Reading a nanobody against an H3K79 methyltransferase, one mutation at a time

The target is the histone-lysine N-methyltransferase specific for H3 lysine-79 from Chloropicon roscoffensis, and the binder is a nanobody.

Target sequence: MERAFSDLDRDAGLEIAERSHQARQRVQGSSYFYGELDLKAQLEVLARAGARKGGVFVDLGSGLGKMVLAAALPGVFSECRGVEILPELHESAVKARGALLADLAGRGLPPPSEVSLRCGDMLREESVADADVVFVFATCFPPEVMSSLETKLSEEMRRGARLVLVSKQLAGCCADFVPFGDNNGYLSVGQTHSKWNLDCFFYVRA

Starting nanobody: QVQLVETGGGLVQPGGSLRLSCTASGFTFSNPLATWYRQAPGKQRELVAVISLKNGKTNYTDSVRGRFTISRDNTKNMVYLQMNSLKPEDTAVYYCNVHGVDSWGQGTQVTVSS

Modelled complex:
């Protein structure tokens, strides 16, 4: 455990949040970004995860692409990737990406980070070895999926990379992942259409 | 509600040893990681050691590796930090925590001074 846990990315995280806020004020509608996490929650997750400028963001089980597009909007990452096994969700994410790109271009706004979306099995068909931030909305994942995911992340993620898990904690790979950032790597965040908060767990690959 | 109580701190000479204890009550039953942090005056709180409450695997910050040992007793709901070969730079308030807990105990002061 070598890095000072908050020193790399506080400024980058604040810049991400500021740029995202400004860009969203300029686009028509917000349907590209709002999913299970509300706007404040998305910004807080991005700020807390932090990342090196020019790093790679990966969303495993990306669904409708809401978080991938939110991460891409500020243009800080070199690439934001999403992997989703359900074709309908993947296809909807592709349409949302196209709509966002067209909206930004039509307004003369800066392009977002490159967004790469794939339809596939996140456990078998997507490497995270190059990722600086891996995000997983794990609320509905059963224990066997979580176990396979933990093994994959331990084997593939490089030292210093950040992991964000929503609703679930890693169960058994403590030697490879340690809590990261403020409040022992824990944050309670809001949802778009629920009064109940979600738990976010932040780790760094040791 | 989770309560965290750290004990076992004190004044010790360089090269000495201390054993810290952490009692946690009111756990939600799925918390998998326990941690020790320390905070020296004027510095940020830093992670010292981690243990999996499920399988006992551990990790340490480089400055304490080989000198400190984190351990657990799940039947007593206790986490320990054995600190050997203590140095003046280990002087700090030590805190335990459990991942997913949104509160902190008062900590226990460790002072290493000749």
């Amino acid at each position: 455990m070598e890095r000072a846990f908050s020193d790399l990315d506080r400024d980058a995280g604040l810049e991400i949040a500021e740029r995202s806020h400004q860009a969203r004020q300029r686009v028509q509608g917000s349907s590209y970004f709002y999913g299970e996490l509300d706007l404040k929650a998305q910004l807080e997750v991005l700020a807390r995860a932090g990342a090196r400028k020019g790093g790679v963001f990966v969303d495993l089980g990306s669904g409708l692409g809401k978080m991938v597009l939110a991460a891409a909007l500020p243009g800080v990452f070199s690439e934001c990737r999403g992997v989703e096994i359900l074709p309908e969700l993947h296809e909807s994410a592709v349409k949302a990406r196209g709509a966002l790109l067209a909206d930004l271009a039509g307004r003369g706004l800066p392009p977002p980070s490159e967004v790469s979306l794939r339809c596939g099995d996140m456990l078998r068909e997507e490497s995270v070895a190059d990722a600086d931030v891996v995000f997983v909305f794990a609320t509905c994942f059963p224990p066997e999926v979580m176990s396979s995911l933990e093994t994959k992340l331990s084997e593939e993620m490089r030292r210093g990379a950040r992991l964000v898990l929503v609703s679930k904690q890693l169960a058994g790979c403590c030697a490879d992942f340690v809590p990261f950032g403020d409040n022992n790597g824990y944050l309670s965040v809001g949802q778009t259409h629920s009064k109940w908060n979600l738990d976010c767990f932040f780790y760094v690959r040791a | 509600q989770v309560q965290l109580v750290e004990t076992g701190g004190g004044l010790v000479q360089p090269g000495g040893s201390l054993r810290l204890s952490c009692t946690a009550s009111g756990f939600t039953f799925s918390n998998p990681l326990a941690t020790w942090y320390r905070q020296a005056p004027g510095k940020q709180r830093e992670l010292v050691a981690v243990i999996s409450l499920k399988n006992g695997k551990t990790n340490y910050t480089d400055s304490v590796r080989g000198r400190f040992t984190i351990s657990r007793d799940n039947t007593k709901n206790m986490v320990y930090l054995q600190m050997n070969s203590l140095k003046p730079e280990d002087t700090a308030v030590y805190y335990c925590n459990v991942h997913g807990v949104d509160s902190w105990g008062q900590g226990t002061q460790v002072t290493v001074s000749s």

Nobody has measured binding here: the structures and the effects of every mutation below are computed by a structure prediction model. Residues are numbered sequentially along each chain, so nanobody numbers may differ from standard antibody schemes.

The first variant carries N97L, in CDR3 of the nanobody. Predicted affinity decreases sharply, and the starting design remains the running best. In that design, N97 rests against N184, a polar residue in a target loop. With leucine, the model no longer settles on a binding position, so there are no new contacts to read. Leucine is close to asparagine in size but cannot hydrogen bond, so a likely reason is that a greasy side chain makes a poor partner for N184.

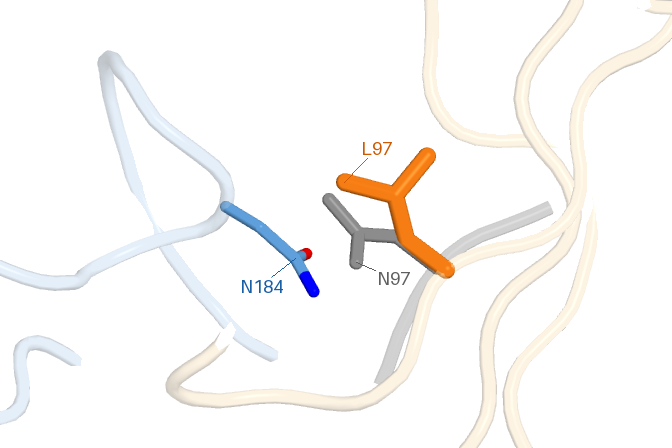
N97L beside target residue N184, with the old side chain in gray, the new one in orange and the target in blue. Throughout, dashed lines are the polar contacts of just the one model drawn; the text counts only contacts that most of the models share.

Next comes V98I, one position along CDR3. Predicted affinity increases, and I98 is carried forward into the running best. The residue itself explains little: both valine and isoleucine only graze N184. The visible change is next door, where the nanobody's H99 now also lies against N184. Perhaps the slightly larger side chain helps its neighbor settle, but the contacts don't prove it.

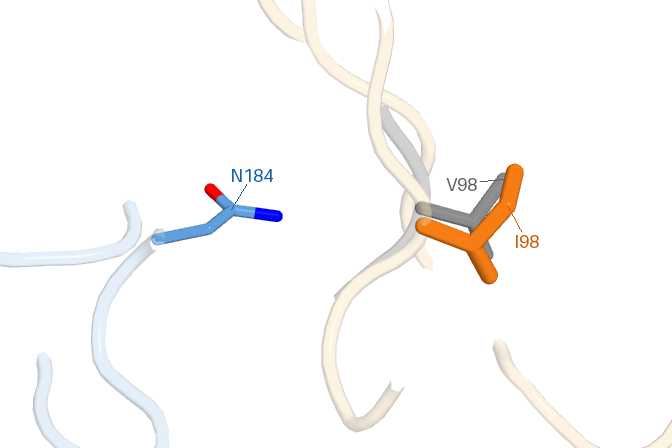
V98I in CDR3, near target residue N184.

The third variant tests N31D in CDR1. Here predicted affinity decreases by a large margin, and the running best is kept. N31 sits at the edge of the interface, lightly touching the target's Q169, and D31 does the same. The contacts therefore don't account for the loss. Asparagine and aspartate are nearly the same size, so the new negative charge is the obvious suspect, though only a suspect.

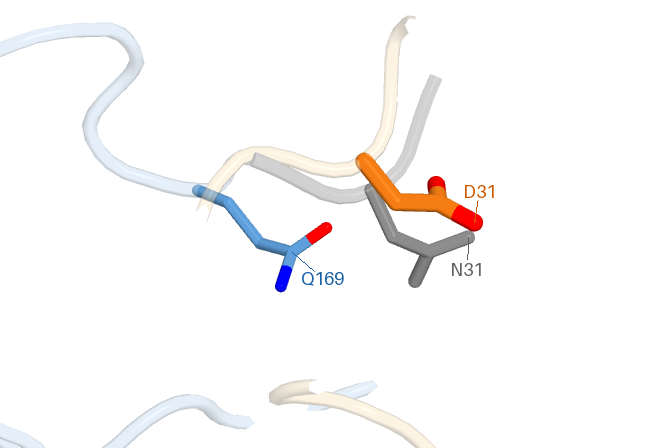
N31D in CDR1, near target residue Q169.

V50A shortens a CDR2 side chain. Predicted affinity decreases greatly, so V50 stays. Valine at this position lies against V178, a hydrophobic residue on a target strand; alanine is too short to keep any steady contact there. Elsewhere, N31 gains a contact with A171 and the backbone of H99 forms a hydrogen bond to Q169, while P32 lets go of Q169. Those gains don't appear to make up for the lost hydrophobic contact in the middle of CDR2.

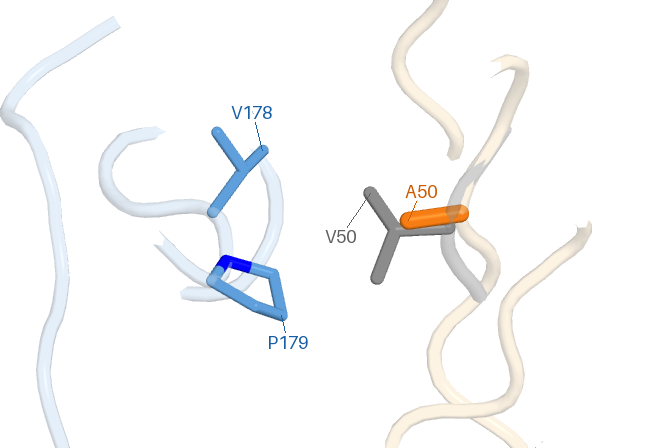
V50A in CDR2, with target residues V178 and P179.

In the next variant, H99L alters the CDR3 residue with the widest set of contacts. It brings a large decrease in predicted affinity, and the running best is unchanged. H99 nestles among the target's P179, N184, G185, F201 and Y203, and its side chain hydrogen bonds to the backbone of N184 and G185. Leucine could still offer hydrophobic contact but not those hydrogen bonds, which probably matters; the model finds no dependable position for this variant.

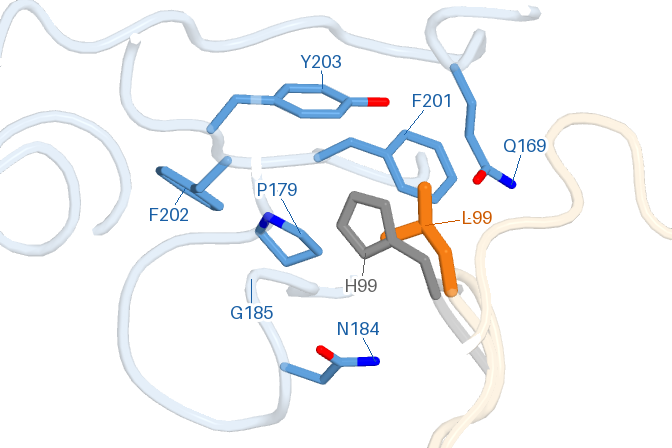
H99L laid onto the earlier pose, with target residues including P179, N184, F201 and Y203.

L33F puts a larger, aromatic side chain in CDR1. Predicted affinity again decreases strongly, and L33 is retained. The leucine sits against C174 and P179 of the target, a small hydrophobic patch. Phenylalanine is hydrophobic too, so greasiness alone isn't the issue; its extra bulk may simply not fit. With no reliable pose for the variant, that remains an inference from size.

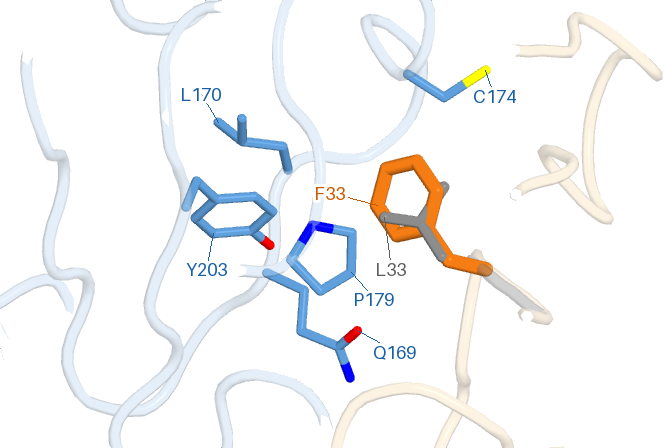
L33F laid onto the earlier pose, with target residues including C174 and P179.

Position 99 returns with H99R. The outcome is another large decrease in predicted affinity, and histidine stays in the running best. Unlike leucine, arginine can hydrogen bond, so that ability by itself is evidently not enough. Arginine is also longer and carries a full positive charge, which may sit badly in a site lined partly by F201 and Y203. Once more, the model can't place the variant with any certainty.

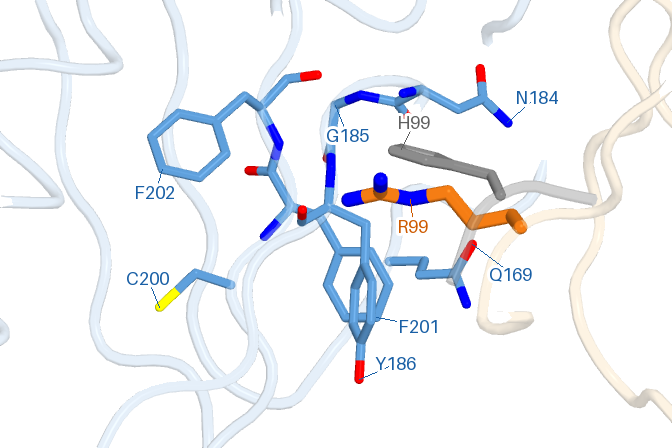
H99R laid onto the earlier pose, with target residues including N184, G185 and F201.

G100F replaces the smallest residue in CDR3 with a large aromatic one. Predicted affinity decreases, though less drastically than for the arginine variant, and the running best stands. G100 merely brushes Y186 and F201. F100 reaches much more of the target: Q169, P179, G185, Y186, F201 and Y203. But the whole pose shifts to allow this. F29 gains Y186 and D102 gains contact with N183, while P32 loses Q169 and L33 loses both C174 and P179. More contact at one position is not automatically better if, as seems likely here, it displaces others that matter.

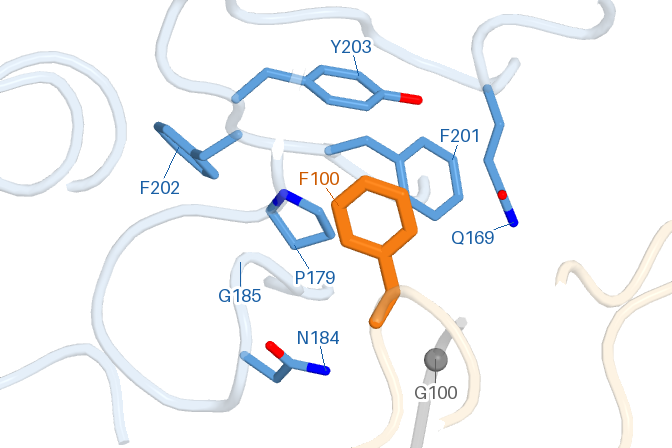
G100F in its shifted pose, with target residues including Q169, P179, F201 and Y203.

In CDR2, N59Y swaps a compact polar residue for a bulky aromatic one. Predicted affinity decreases, and N59 is kept. The asparagine's side chain hydrogen bonds to the backbone of A175 and rests on V178. Tyrosine keeps V178 and adds A206, but the hydrogen bond is gone. Around it, V50 picks up P179 and the backbone of H99 bonds to Q169, while S52 loses C174 and H99 loses N184. The missing hydrogen bond is a reasonable explanation, though the surrounding changes may contribute.

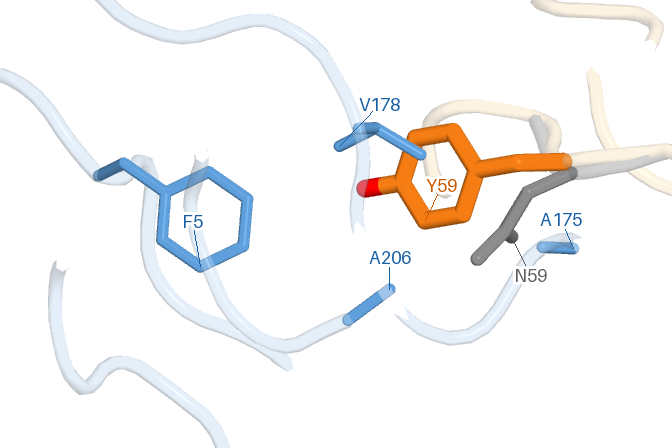
N59Y in CDR2, with target residues F5, A175, V178 and A206.

H99Q gives position 99 an uncharged, flexible amide. Predicted affinity increases, and Q99 joins I98 in the running best. The glutamine side chain preserves the hydrogen bonds to the backbone of N184 and G185, and adds others to Q169 and Y203. Its own backbone also bonds to Q169. It still lies against P179, N184, F201 and Y203, though the contact between T35 and P179 disappears. A neutral side chain that can hydrogen bond in several directions seems to suit this mixed polar and aromatic site.

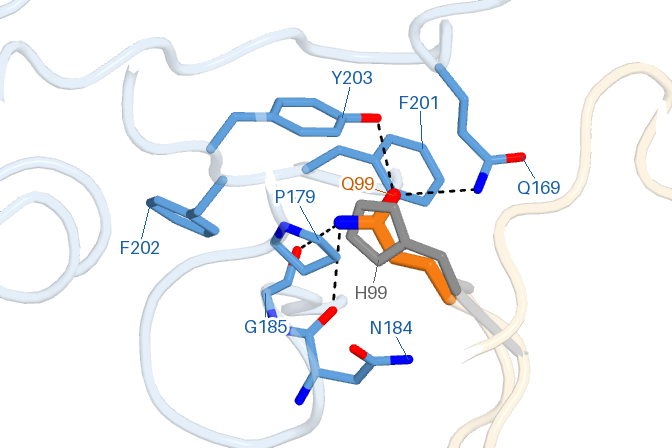
H99Q in CDR3, with target residues including Q169, N184, G185 and Y203.

D102P changes a residue near the end of CDR3. Predicted affinity decreases by a large amount, and the running best holds. D102 hydrogen bonds to N183 and lies against Y186. Proline's side chain can neither hydrogen bond nor carry a charge, so losing the link to N183 is a plausible cause. The model gives no trustworthy pose for the variant.

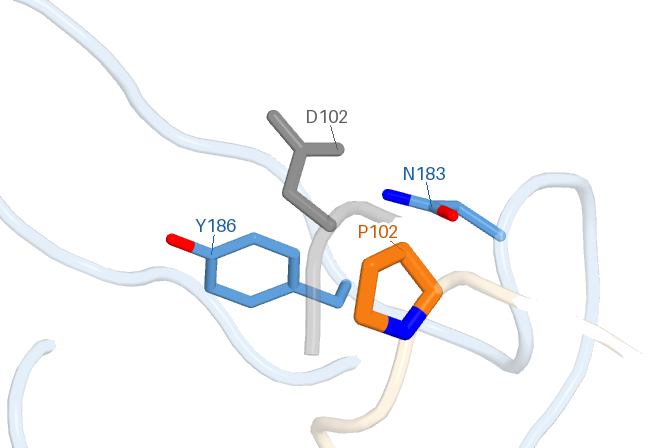
D102P in CDR3, with target residues N183 and Y186.

Q99N keeps the amide at position 99 but shortens the side chain by one carbon. It causes a steep decrease in predicted affinity, so Q99 remains. The chemistry is the same, which makes length the natural explanation: asparagine may not reach the partners that glutamine bonds to, among them Q169, Y203 and the backbone of N184 and G185. No firm pose emerges to confirm this.

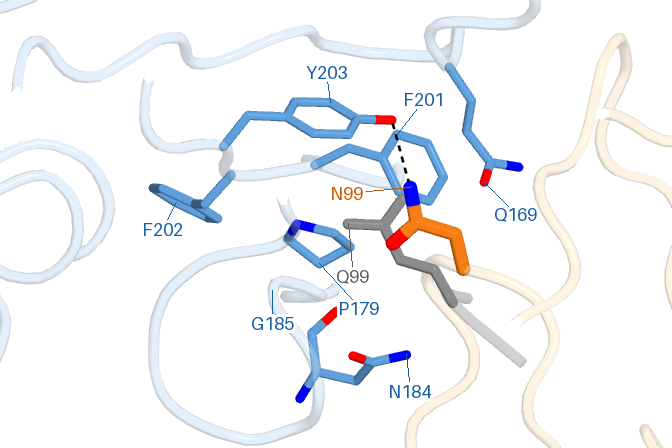
Q99N in CDR3, with target residues including Q169, N184, G185 and Y203.

The same position then receives Q99W. Again predicted affinity decreases heavily, and the running best keeps its glutamine. Tryptophan might look attractive beside F201 and Y203, but it is far bulkier than glutamine and lacks the amide. Either difference could be to blame, and the model's uncertainty about where the variant binds leaves the question open.

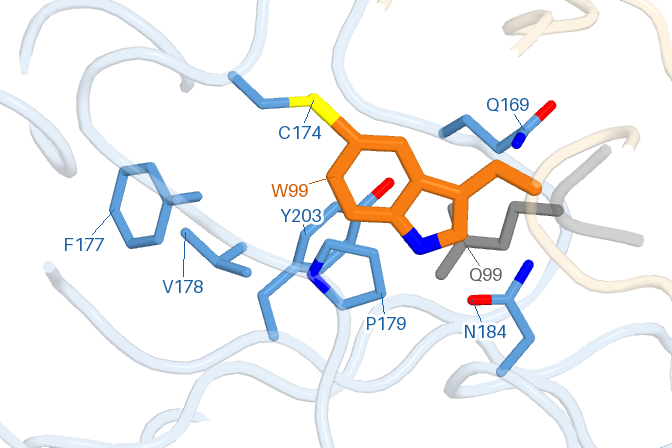
Q99W in CDR3, with target residues including Q169, P179, N184 and Y203.

D102N is about as gentle a mutation as position 102 allows, yet predicted affinity decreases substantially and D102 is retained. Asparagine nearly matches aspartate in size and can still hydrogen bond. What it lacks is the negative charge, so the charge itself appears to be important beside N183 and Y186. Proline lacks it as well. The variant has no reliable pose, so the contacts can't settle the matter.

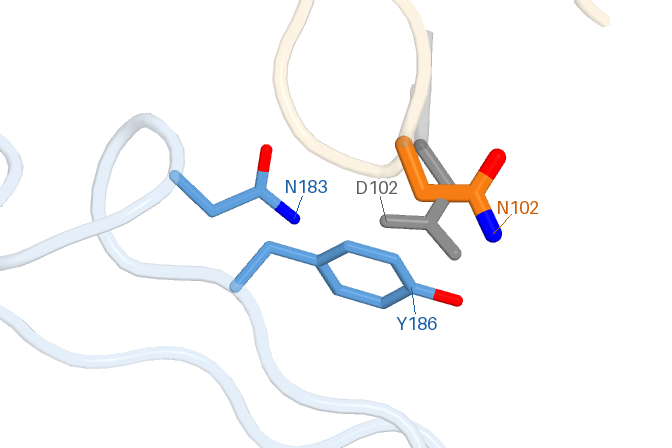
D102N laid onto the earlier pose, with target residues N183 and Y186.

N97S goes back to the position of the first variant. Predicted affinity decreases markedly, leaving N97 in place. In the running best, N97 both hydrogen bonds to N184 and rests against it. Serine is polar but shorter, and only skims that residue. The effects spread: L33 loses C174, L47 loses V178 and D102 loses Y186. The likeliest reading is that serine is too small to hold N184 as asparagine does.

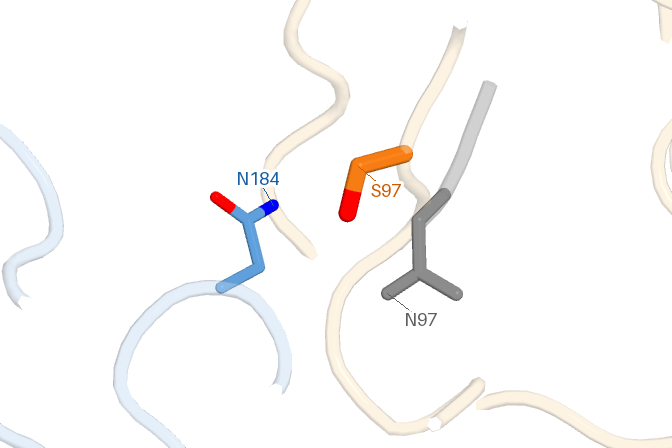
N97S in CDR3, near target residue N184.

N31S revisits CDR1 with a small, neutral side chain. Predicted affinity is essentially unchanged, and the running best keeps N31. The asparagine lies against A171, whereas serine only lightly meets Q169; P32 takes up the contact with A171 instead. That exchange may be why little is gained or lost.

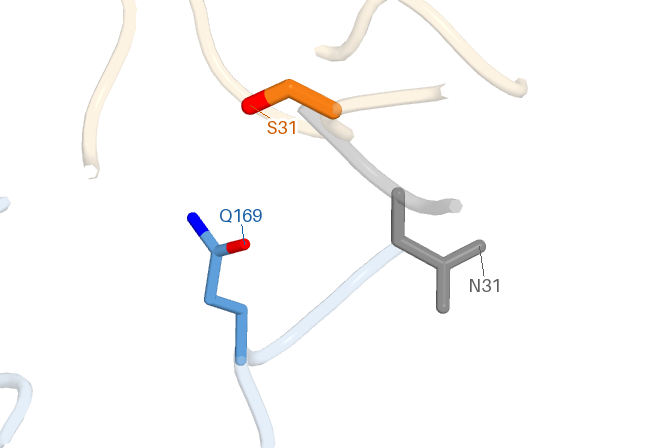
N31S in CDR1, near target residue Q169.

With N97R, position 97 receives a long, positively charged side chain. Predicted affinity decreases severely, and the running best is not replaced. Arginine can hydrogen bond, but it is much larger than asparagine and brings a charge, so it may not fit against N184 in the same way. The model offers no dependable pose to examine.

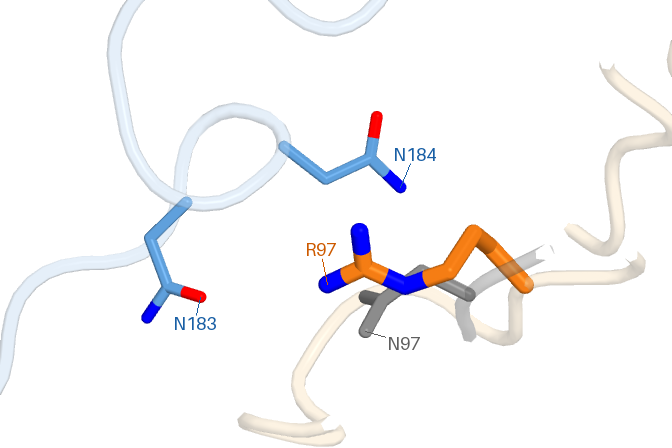
N97R in CDR3, with target residues N183 and N184.

The overall best design therefore carries two mutations, V98I and H99Q. Its predicted affinity is much higher than the starting design's, and the model is confident in its pose.

Final nanobody: QVQLVETGGGLVQPGGSLRLSCTASGFTFSNPLATWYRQAPGKQRELVAVISLKNGKTNYTDSVRGRFTISRDNTKNMVYLQMNSLKPEDTAVYYCNIQGVDSWGQGTQVTVSS

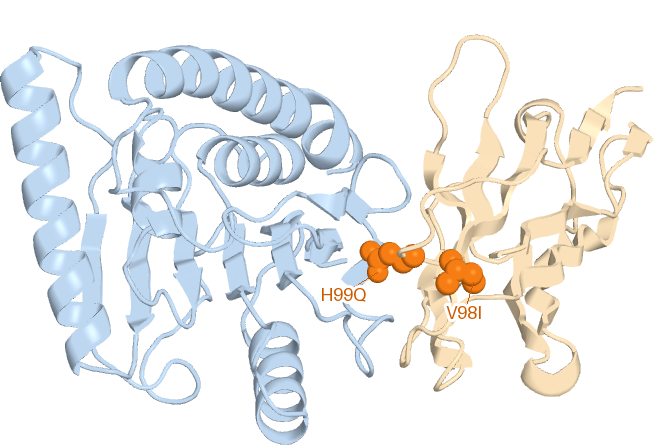
The whole final complex, with the target in pale blue, the nanobody in pale orange and the side chains that differ from the start as orange spheres.

Taken together, the predictions favor a binder that meets this target with precise polar contacts from CDR3 and compact hydrophobic ones from CDR1 and CDR2. At position 99 they favor a neutral, hydrogen-bonding side chain of the right length: glutamine does best and histidine is next, while leucine, arginine, asparagine and tryptophan all do much worse. Position 97 wants asparagine against N184, not something greasy, shorter or long and charged. Position 102 wants aspartate beside N183 and Y186, probably for its negative charge as well as its hydrogen bond. Isoleucine is preferred to valine at 98, for reasons the contacts leave unclear.

Near V178, P179 and C174, the predictions favor valine at 50 and leucine at 33: trimming the first or enlarging the second is costly. Asparagine at 59 is worth keeping for its bond to the backbone of A175. Position 31 tolerates asparagine or serine but not aspartate. Glycine at 100 is best left small, since a large aromatic there gains contacts of its own but shifts the pose. One spot remains untested: the nanobody's D62 sits close to the target's E2, and two negative charges so near each other may be mildly unfavorable.